# Fitting a nanobody to a helical surface of a Salmonella cytoplasmic protein

A surface that mixes oily and charged side chains poses two problems at once: a binder must cover the nonpolar groups closely, yet leave each charge with water or a polar partner. The target here, a cytoplasmic protein from Salmonella, presented such a surface, with methionines and leucines lying among acidic and basic residues on its helices.

Target sequence: MLTNVKEIKAIDFFTTGISMVNDKDTAVLISELMLRFGKEVDESVAVVQSRCDEDEFKVYREAVGFIMDEMLIKIMNPLYEKHPEIKPKGLK

Starting nanobody sequence: EVQLQASGGGLVQAGGSLRLSCAASRSFFTFFISGWYRQAPGKQRELVASILMSGNTDYPDSVKGRFAISRDNAENTVYLQMNSLKPEDTAVYYCNTVDAQLDGFWGQGTQVTVSS

Folding the sequences together gives this model.
Amino acid sequence: MLTNVKEIKAIDFFTTGISMVNDKDTAVLISELMLRFGKEVDESVAVVQSRCDEDEFKVYREAVGFIMDEMLIKIMNPLYEKHPEIKPKGLK
Amino acid sequence: EVQLQASGGGLVQAGGSLRLSCAASRSFFTFFISGWYRQAPGKQRELVASILMSGNTDYPDSVKGRFAISRDNAENTVYLQMNSLKPEDTAVYYCNTVDAQLDGFWGQGTQVTVSS
């Protein structure tokens, strides 16, 4: 993932009350990306479990947990607050 | 399909404690968010505790400081420790788990009754 401070400025929703993504079609695309990424990262935990020592697996699973929490808190929750109609049914 | 088995409810006097358990048929490393909800007669189901994959927890003010959610990944089980119980905590308690694709799964309810 590339980071450019000037081009990433659009994520500065913390300062003005501007929602994460106003355009609904764009929000749908980002939601789909978040769901796909979450699935693939979770599947990587299974790969580590099957191929690595138990201690390495526990460290990796913990790291994945922090990453997935940040995806939920920083991107998915604000996205679904703005666009509740696209919120997955399991998410409360 | 994931199956959740909730247990641990019962009758308890006000001021007492109960511990609810929610056992899942699948490993918790595939589940992203877990929580406990309750529903009293004539009321809407409400969240009383949640725990994220990292272990981060959240509670509404009505139970904060009295209820504690925890998870045992080795046992595929989520717990709700309920302390300082009040008659207004009387409800059917349900556990819920959300997977990495944000699909939700519910257990059957377990009745908690708090007598004064």

All structures and outcomes were computed rather than measured, with each shift in binding reflecting how a structure prediction model rated that variant's interface. Residues are numbered sequentially along each chain, not by an antibody scheme.

At the start, all three binding loops of the nanobody met the target. CDR1 lay against target Met68 and Leu72, CDR2 hydrogen-bonded to target Asp69, and CDR3 placed its Leu102 among target Leu35, Met76, Pro88 and Leu91.

## Candidate 1: isoleucine 33 to alanine

Changing isoleucine 33 to alanine in CDR1 gave a far poorer predicted binder. The isoleucine had rested on target Leu72, and the variant could not be placed reliably. Lost nonpolar contact or lost loop support may have mattered in this background.

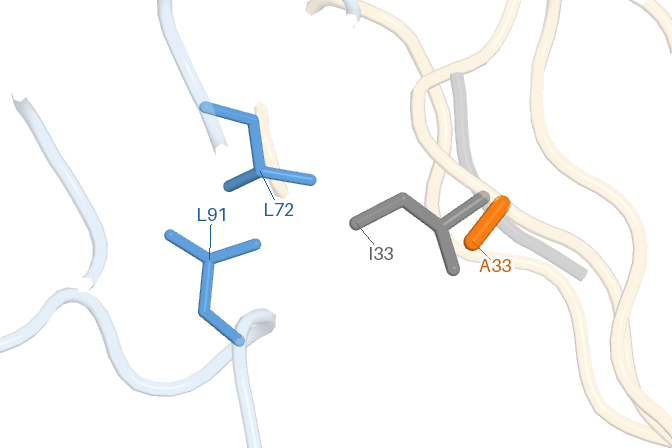
Isoleucine 33 to alanine near target Leu72 and Leu91, with the old side chain gray, the new one orange and target residues blue. Here and below, any dashes link polar atoms that lie close in one sampled model; the text goes by what most predictions agree on, which may be fewer bonds.

## Candidate 2: phenylalanine 32 to methionine

Changing phenylalanine 32 to methionine in CDR1 left predicted binding about the same. The flexible thioether touched target Met68 and Leu72 just as the ring had, apparently an even exchange of nonpolar groups.

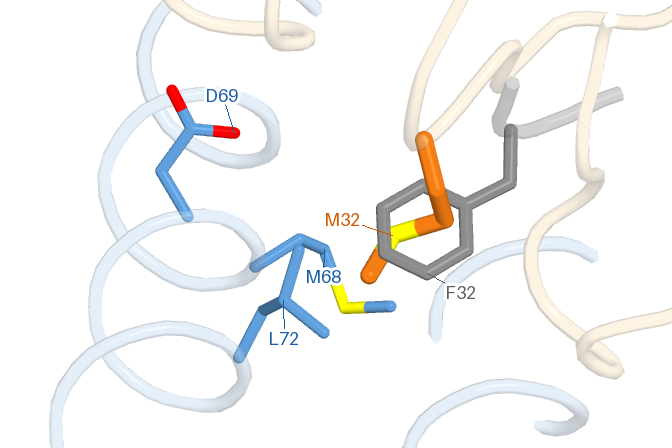
Phenylalanine 32 to methionine beside target Met68, Asp69 and Leu72.

## Candidate 3: leucine 52 to tryptophan

In CDR2, leucine 52 to tryptophan was computed to be roughly neutral. The indole kept contact with target Asp69 and added Leu72. However, binder Ile33 left Leu72, and the backbones of binder Met53 and Ser54 lost their hydrogen bonds to Asp69, perhaps cancelling the gain.

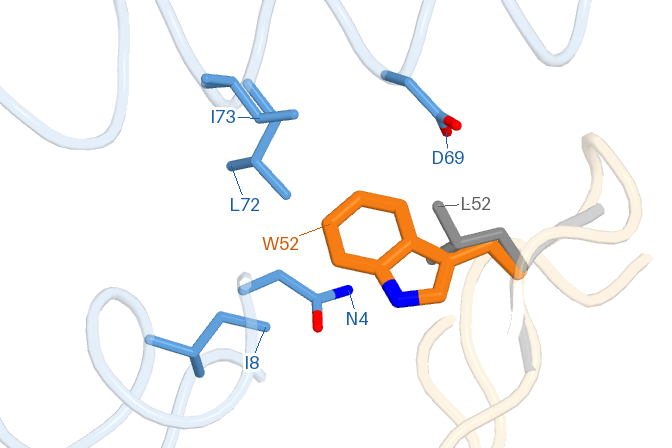
Leucine 52 to tryptophan near target Asp69, Leu72 and Ile73, with the old binder laid onto the new pose.

## Candidate 4: methionine 53 to tyrosine

Methionine 53 to tyrosine, also in CDR2, made little difference to predicted binding. Tyrosine gave up target Met68 but kept Gly65 and the hydrogen bond to Asp69, which came from the binder's backbone. The starting design remained the running best.

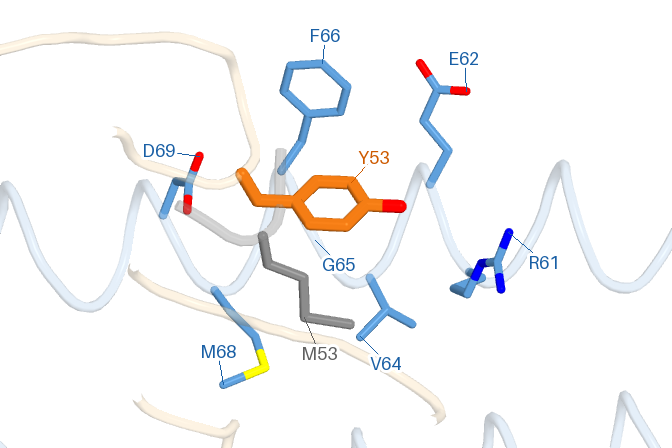
Methionine 53 to tyrosine beside target Gly65, Met68 and Asp69.

## Candidate 5: Tyr30, Asn52, Ile54 and Glu101

Together, threonine 30 to tyrosine, leucine 52 to asparagine, serine 54 to isoleucine and glutamine 101 to glutamate were predicted to weaken binding greatly. No dependable complex emerged. Isoleucine lacks the hydroxyl that had bonded to target Asp69, although any of the changes could have contributed.

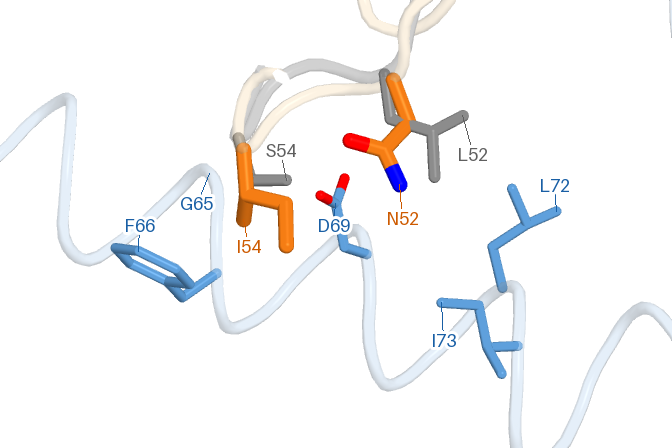
Serine 54 to isoleucine and leucine 52 to asparagine near target Phe66 and Asp69, with the variant laid onto the earlier pose.

## Candidate 6: phenylalanine 32 to tryptophan

With phenylalanine 32 changed to tryptophan, the modelled interface improved greatly. The indole retained target Met68 and Leu72 and also reached Met71 and Met76. Methionine side chains mould readily around aromatic rings, so the larger ring probably filled a nonpolar hollow that phenylalanine and methionine had only partly occupied.

Elsewhere, binder Thr30, Leu52 and Met53 gained contact with target Val45, Ile73 and Arg61, respectively, while binder Ile33 drew back from Leu72. This design became the running best.

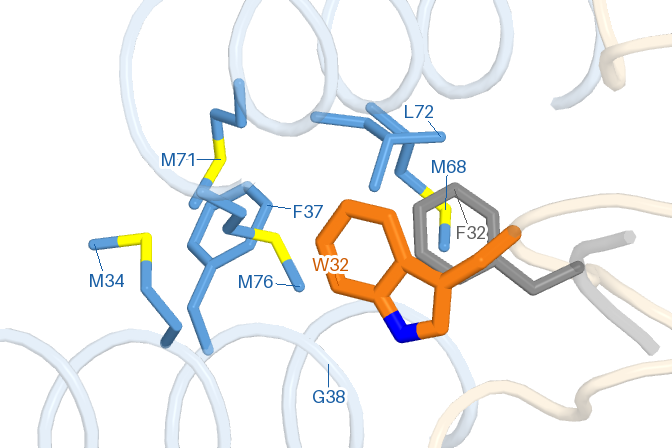
Phenylalanine 32 to tryptophan among target Met68, Met71, Leu72 and Met76.

## Candidate 7: alanine 100 to aspartate

Alanine 100 to aspartate in CDR3 was computed to be strongly unfavorable. The methyl group had fitted against target Gly38 and Asp42. Its replacement put a negative charge beside that of Asp42, and repulsion likely outweighed a new hydrogen bond from binder Gln101 to the backbone of target Leu35.

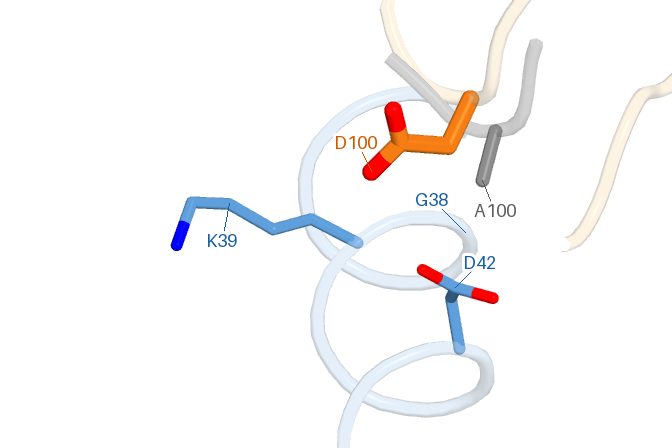
Alanine 100 to aspartate beside target Gly38, Lys39 and Asp42.

## Candidate 8: Gly30, Phe32, Asp56 and Asp101

A much poorer predicted binder came from threonine 30 to glycine, tryptophan 32 back to phenylalanine, asparagine 56 to aspartate and glutamine 101 to aspartate. Its placement was uncertain. The changes removed both the indole and the threonine hydroxyl that had bonded to target Asp42, but their costs could not be separated.

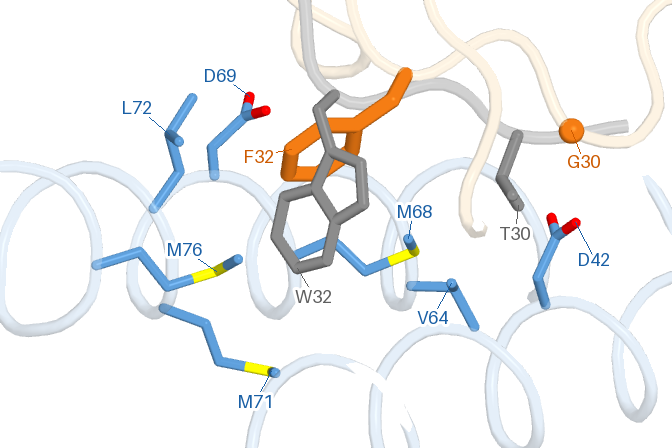
Tryptophan 32 to phenylalanine and threonine 30 to glycine near target Asp42, Met68 and Met71.

## Candidate 9: Leu29, Ser32, Leu98 and Met100

After phenylalanine 29 to leucine, tryptophan 32 to serine, valine 98 to leucine and alanine 100 to methionine, the modelled interface deteriorated sharply. The nanobody shifted, bringing its Leu98 to target Ile11 and its Met100 to target Gly38 and Met68. Binder Leu29 and Ser32 only grazed the surface, suggesting that CDR1 had lost its nonpolar hold.

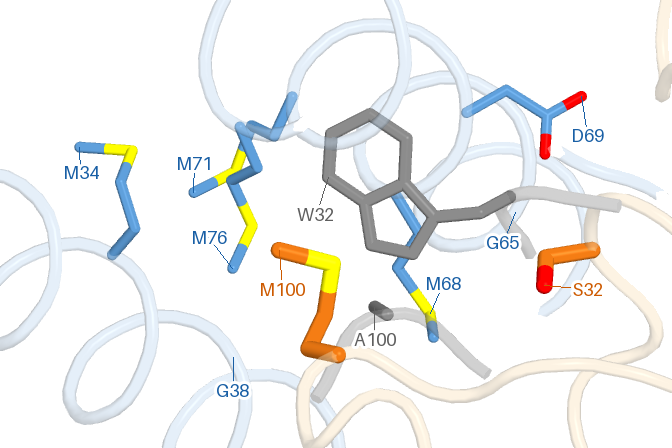
Alanine 100 to methionine and tryptophan 32 to serine near target Gly38 and Met68, with the old binder laid onto the new pose.

## Candidate 10: Leu29, Phe52, Arg54 and Tyr102

Combining phenylalanine 29 to leucine, leucine 52 to phenylalanine, serine 54 to arginine and leucine 102 to tyrosine was predicted to weaken binding severely. Bulkier residues may have crowded target Asp69 or the nonpolar patch around target Leu35 and Met76, but there was no trustworthy structure to check this against.

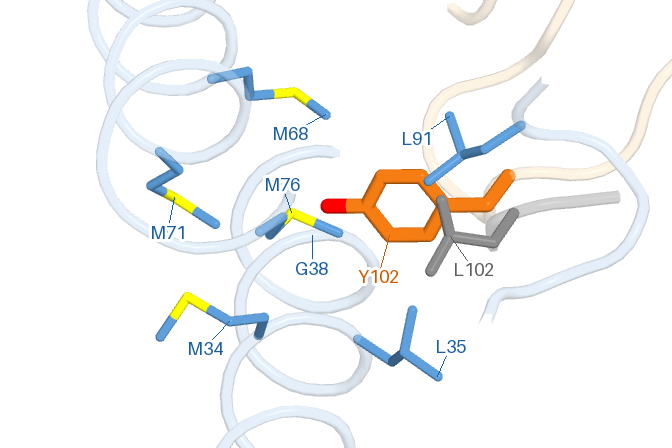
Leucine 102 to tyrosine among target Leu35, Met76 and Leu91.

## Candidate 11: Asn30, Tyr32, Thr53 and Asp101

Threonine 30 to asparagine, tryptophan 32 to tyrosine, methionine 53 to threonine and glutamine 101 to aspartate were jointly computed to be very unfavorable. Contacts thinned at every changed position. Asn30 kept only its backbone bond to target Asp42, Tyr32 missed target Met71, Thr53 lost target Arg61, and Asp101 scarcely reached target Lys39 despite their opposite charges.

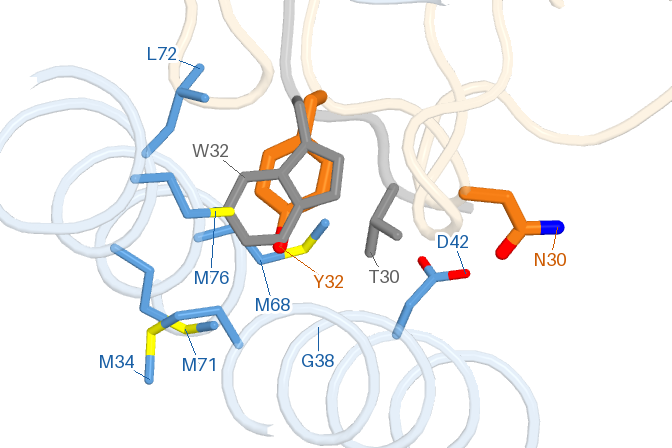
Tryptophan 32 to tyrosine and threonine 30 to asparagine near target Asp42, Met68 and Met71.

## Candidate 12: phenylalanine 29 to proline

Phenylalanine 29 to proline in CDR1 produced a far poorer predicted binder. The aromatic ring had covered target Val45, Ala46 and Gln49, whereas proline, compact and restrictive to the backbone, merely brushed the target. Binder Thr30 also lost target Val45, and binder Trp32 lost target Met71, suggesting a disturbance along the loop.

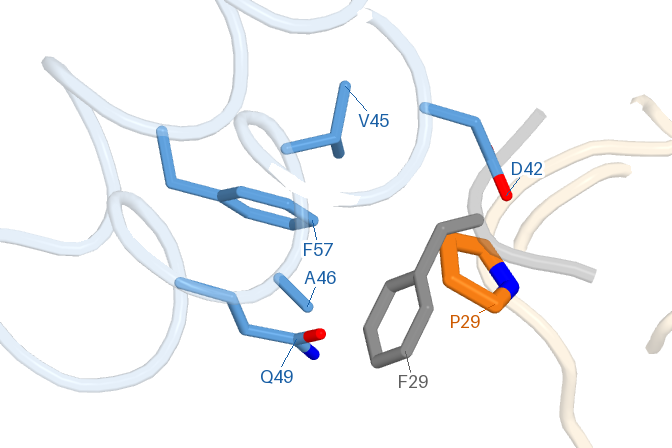
Phenylalanine 29 to proline beside target Val45, Ala46 and Gln49.

## Candidate 13: isoleucine 33 to alanine alongside Trp32

Isoleucine 33 to alanine, now in the Trp32 design, was again predicted to weaken binding greatly. Isoleucine had only skimmed target Leu72 and Leu91, and alanine made no lasting contact. So small a difference did not explain the outcome.

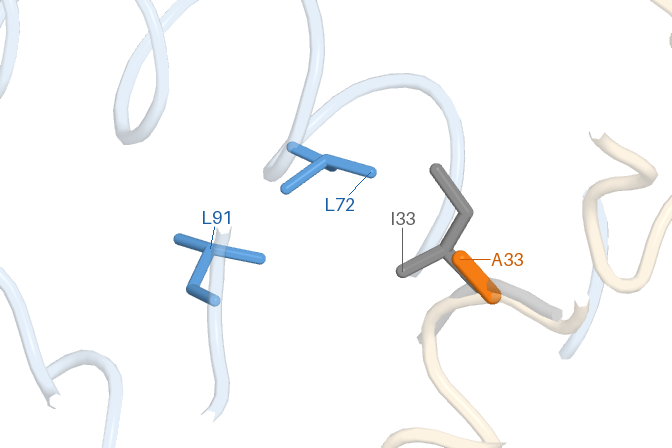
Isoleucine 33 to alanine near target Leu72 and Leu91.

## Candidate 14: Glu29, Gly52, Phe56 and Ile102

With phenylalanine 29 to glutamate, leucine 52 to glycine, asparagine 56 to phenylalanine and leucine 102 to isoleucine, the modelled interface deteriorated markedly. Glu29 formed a salt bridge with target Arg61, and Phe56 met target Ile73. These gains apparently could not offset the losses: position 29 left target Val45, Gly52 had no side chain to pack, and Ile102 missed target Met76.

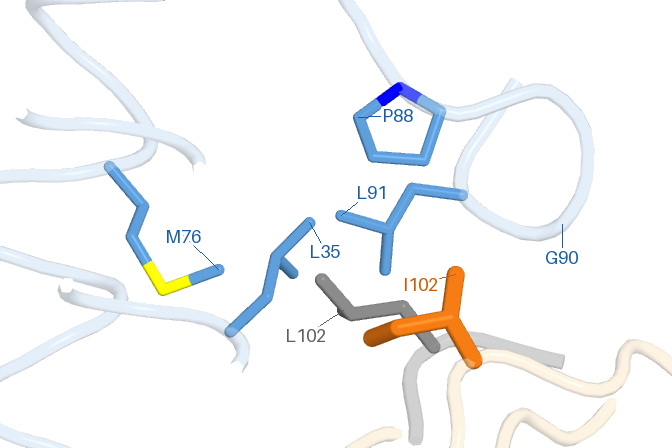
Leucine 102 to isoleucine among target Leu35, Met76, Pro88 and Leu91.

## Candidate 15: Ile29, His54, Ser55 and Met101

The set of phenylalanine 29 to isoleucine, serine 54 to histidine, glycine 55 to serine and glutamine 101 to methionine was computed to be highly unfavorable. Met101 still lay against target Lys39, but neither Ile29 nor Ser55 engaged the target steadily. His54 kept the backbone bond to target Asp69 without replacing serine's side-chain bond.

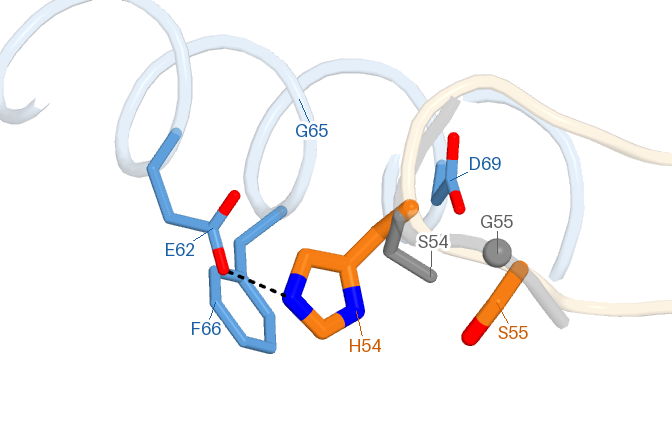
Serine 54 to histidine and glycine 55 to serine near target Glu62, Phe66 and Asp69.

## Candidate 16: phenylalanine 31 to leucine

Changing phenylalanine 31 to leucine made a much poorer predicted binder. The ring had hardly touched target Met68, so it may instead have helped shape CDR1. Consistent with an indirect effect, binder Thr30, Tyr37 and Val98 lost contact with target Val45, Lys92 and Leu91, respectively.

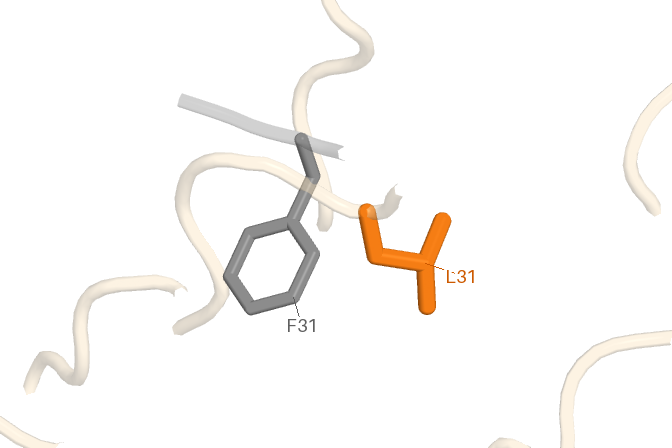
Phenylalanine 31 to leucine, with no target residue close enough to be drawn.

## Candidate 17: phenylalanine 29 to valine

Phenylalanine 29 to valine was predicted to weaken binding substantially. Valine held no steady contact, and binder Thr30 again slipped from target Val45. Although nonpolar, the short, branched side chain probably could not reach the patch that the ring had covered.

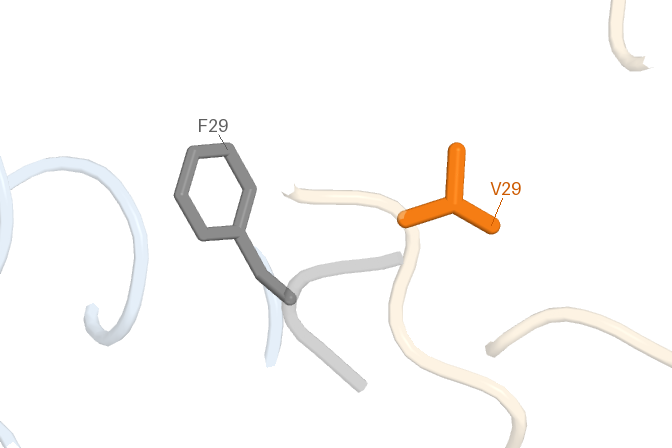
Phenylalanine 29 to valine, with the old binder laid onto the new pose and no target residue near enough to draw.

## Candidate 18: Leu29, Ala33, Thr54 and Arg56

Together, phenylalanine 29 to leucine, isoleucine 33 to alanine, serine 54 to threonine and asparagine 56 to arginine gave a better predicted binder. Leu29 lay against target Val45, Ala46 and Phe57, and its backbone bonded to target Arg61. Thr54, which adds a methyl while keeping a hydroxyl, preserved the hydrogen bonds to target Asp69 and added packing there and at Gly65. The long Arg56 side chain reached target Ile73, while Ala33 made no steady contact and binder Tyr37 and Trp106 left target Lys92.

No single change could take the credit. Ala33 had been very unfavorable alone and Leu29 had appeared in poorer combinations, so their effects seemed to depend on context. All four were carried forward in the new running best.

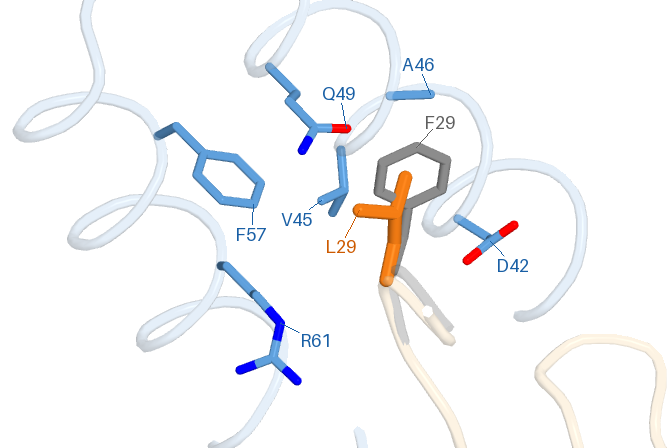
Phenylalanine 29 to leucine near target Val45, Ala46, Phe57 and Arg61.

## Candidate 19: arginine 56 to methionine

Arginine 56 to methionine in CDR2 left predicted binding essentially unchanged. Both side chains rested on target Ile73, suggesting that this contact needed nonpolar reach more than positive charge. The running best kept Arg56.

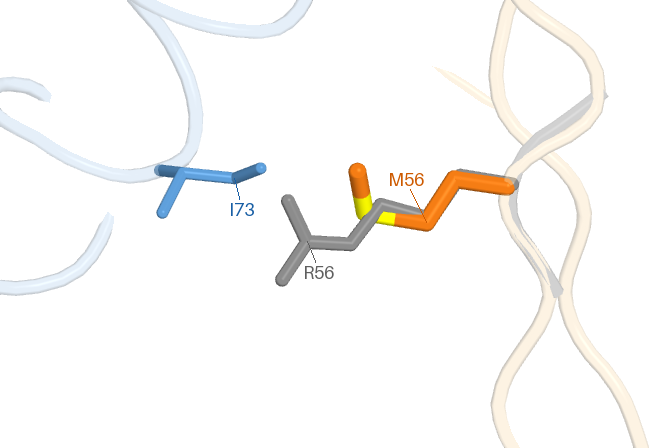
Arginine 56 to methionine beside target Ile73.

## The final design

Candidate 18 was the best overall. It carried Leu29, Trp32, Ala33, Thr54 and Arg56, had a confidently modelled interface, and was a far better predicted binder than the start.

Final sequence: EVQLQASGGGLVQAGGSLRLSCAASRSFLTFWASGWYRQAPGKQRELVASILMTGRTDYPDSVKGRFAISRDNAENTVYLQMNSLKPEDTAVYYCNTVDAQLDGFWGQGTQVTVSS

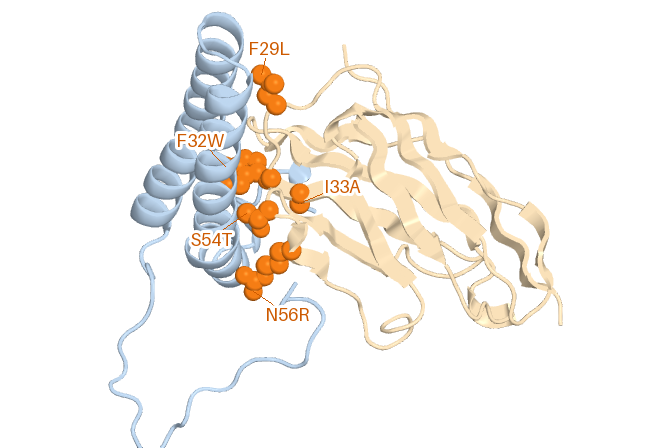
The final complex, with the target pale blue, the binder pale orange and the side chains that differ from the start as orange spheres.

## What this target wants from a binder

The predictions most clearly favored tryptophan at binder position 32, against target Met68, Met71, Leu72 and Met76. The favored designs flanked it with more nonpolar packing: Leu102 by target Leu35 and Met76, and phenylalanine or, in suitable company, leucine at position 29 by target Val45. They met the acidic residues with neutral hydroxyls, pairing binder Thr30 with target Asp42 and serine or threonine at position 54 with target Asp69. Binder positions 52, 53 and 56 each tolerated another sizeable side chain.

The predictions disfavored aspartate at position 100 beside target Asp42, proline or valine at 29, and trimming binder Phe31 or Ile33 in isolation, even where those residues scarcely touched the target.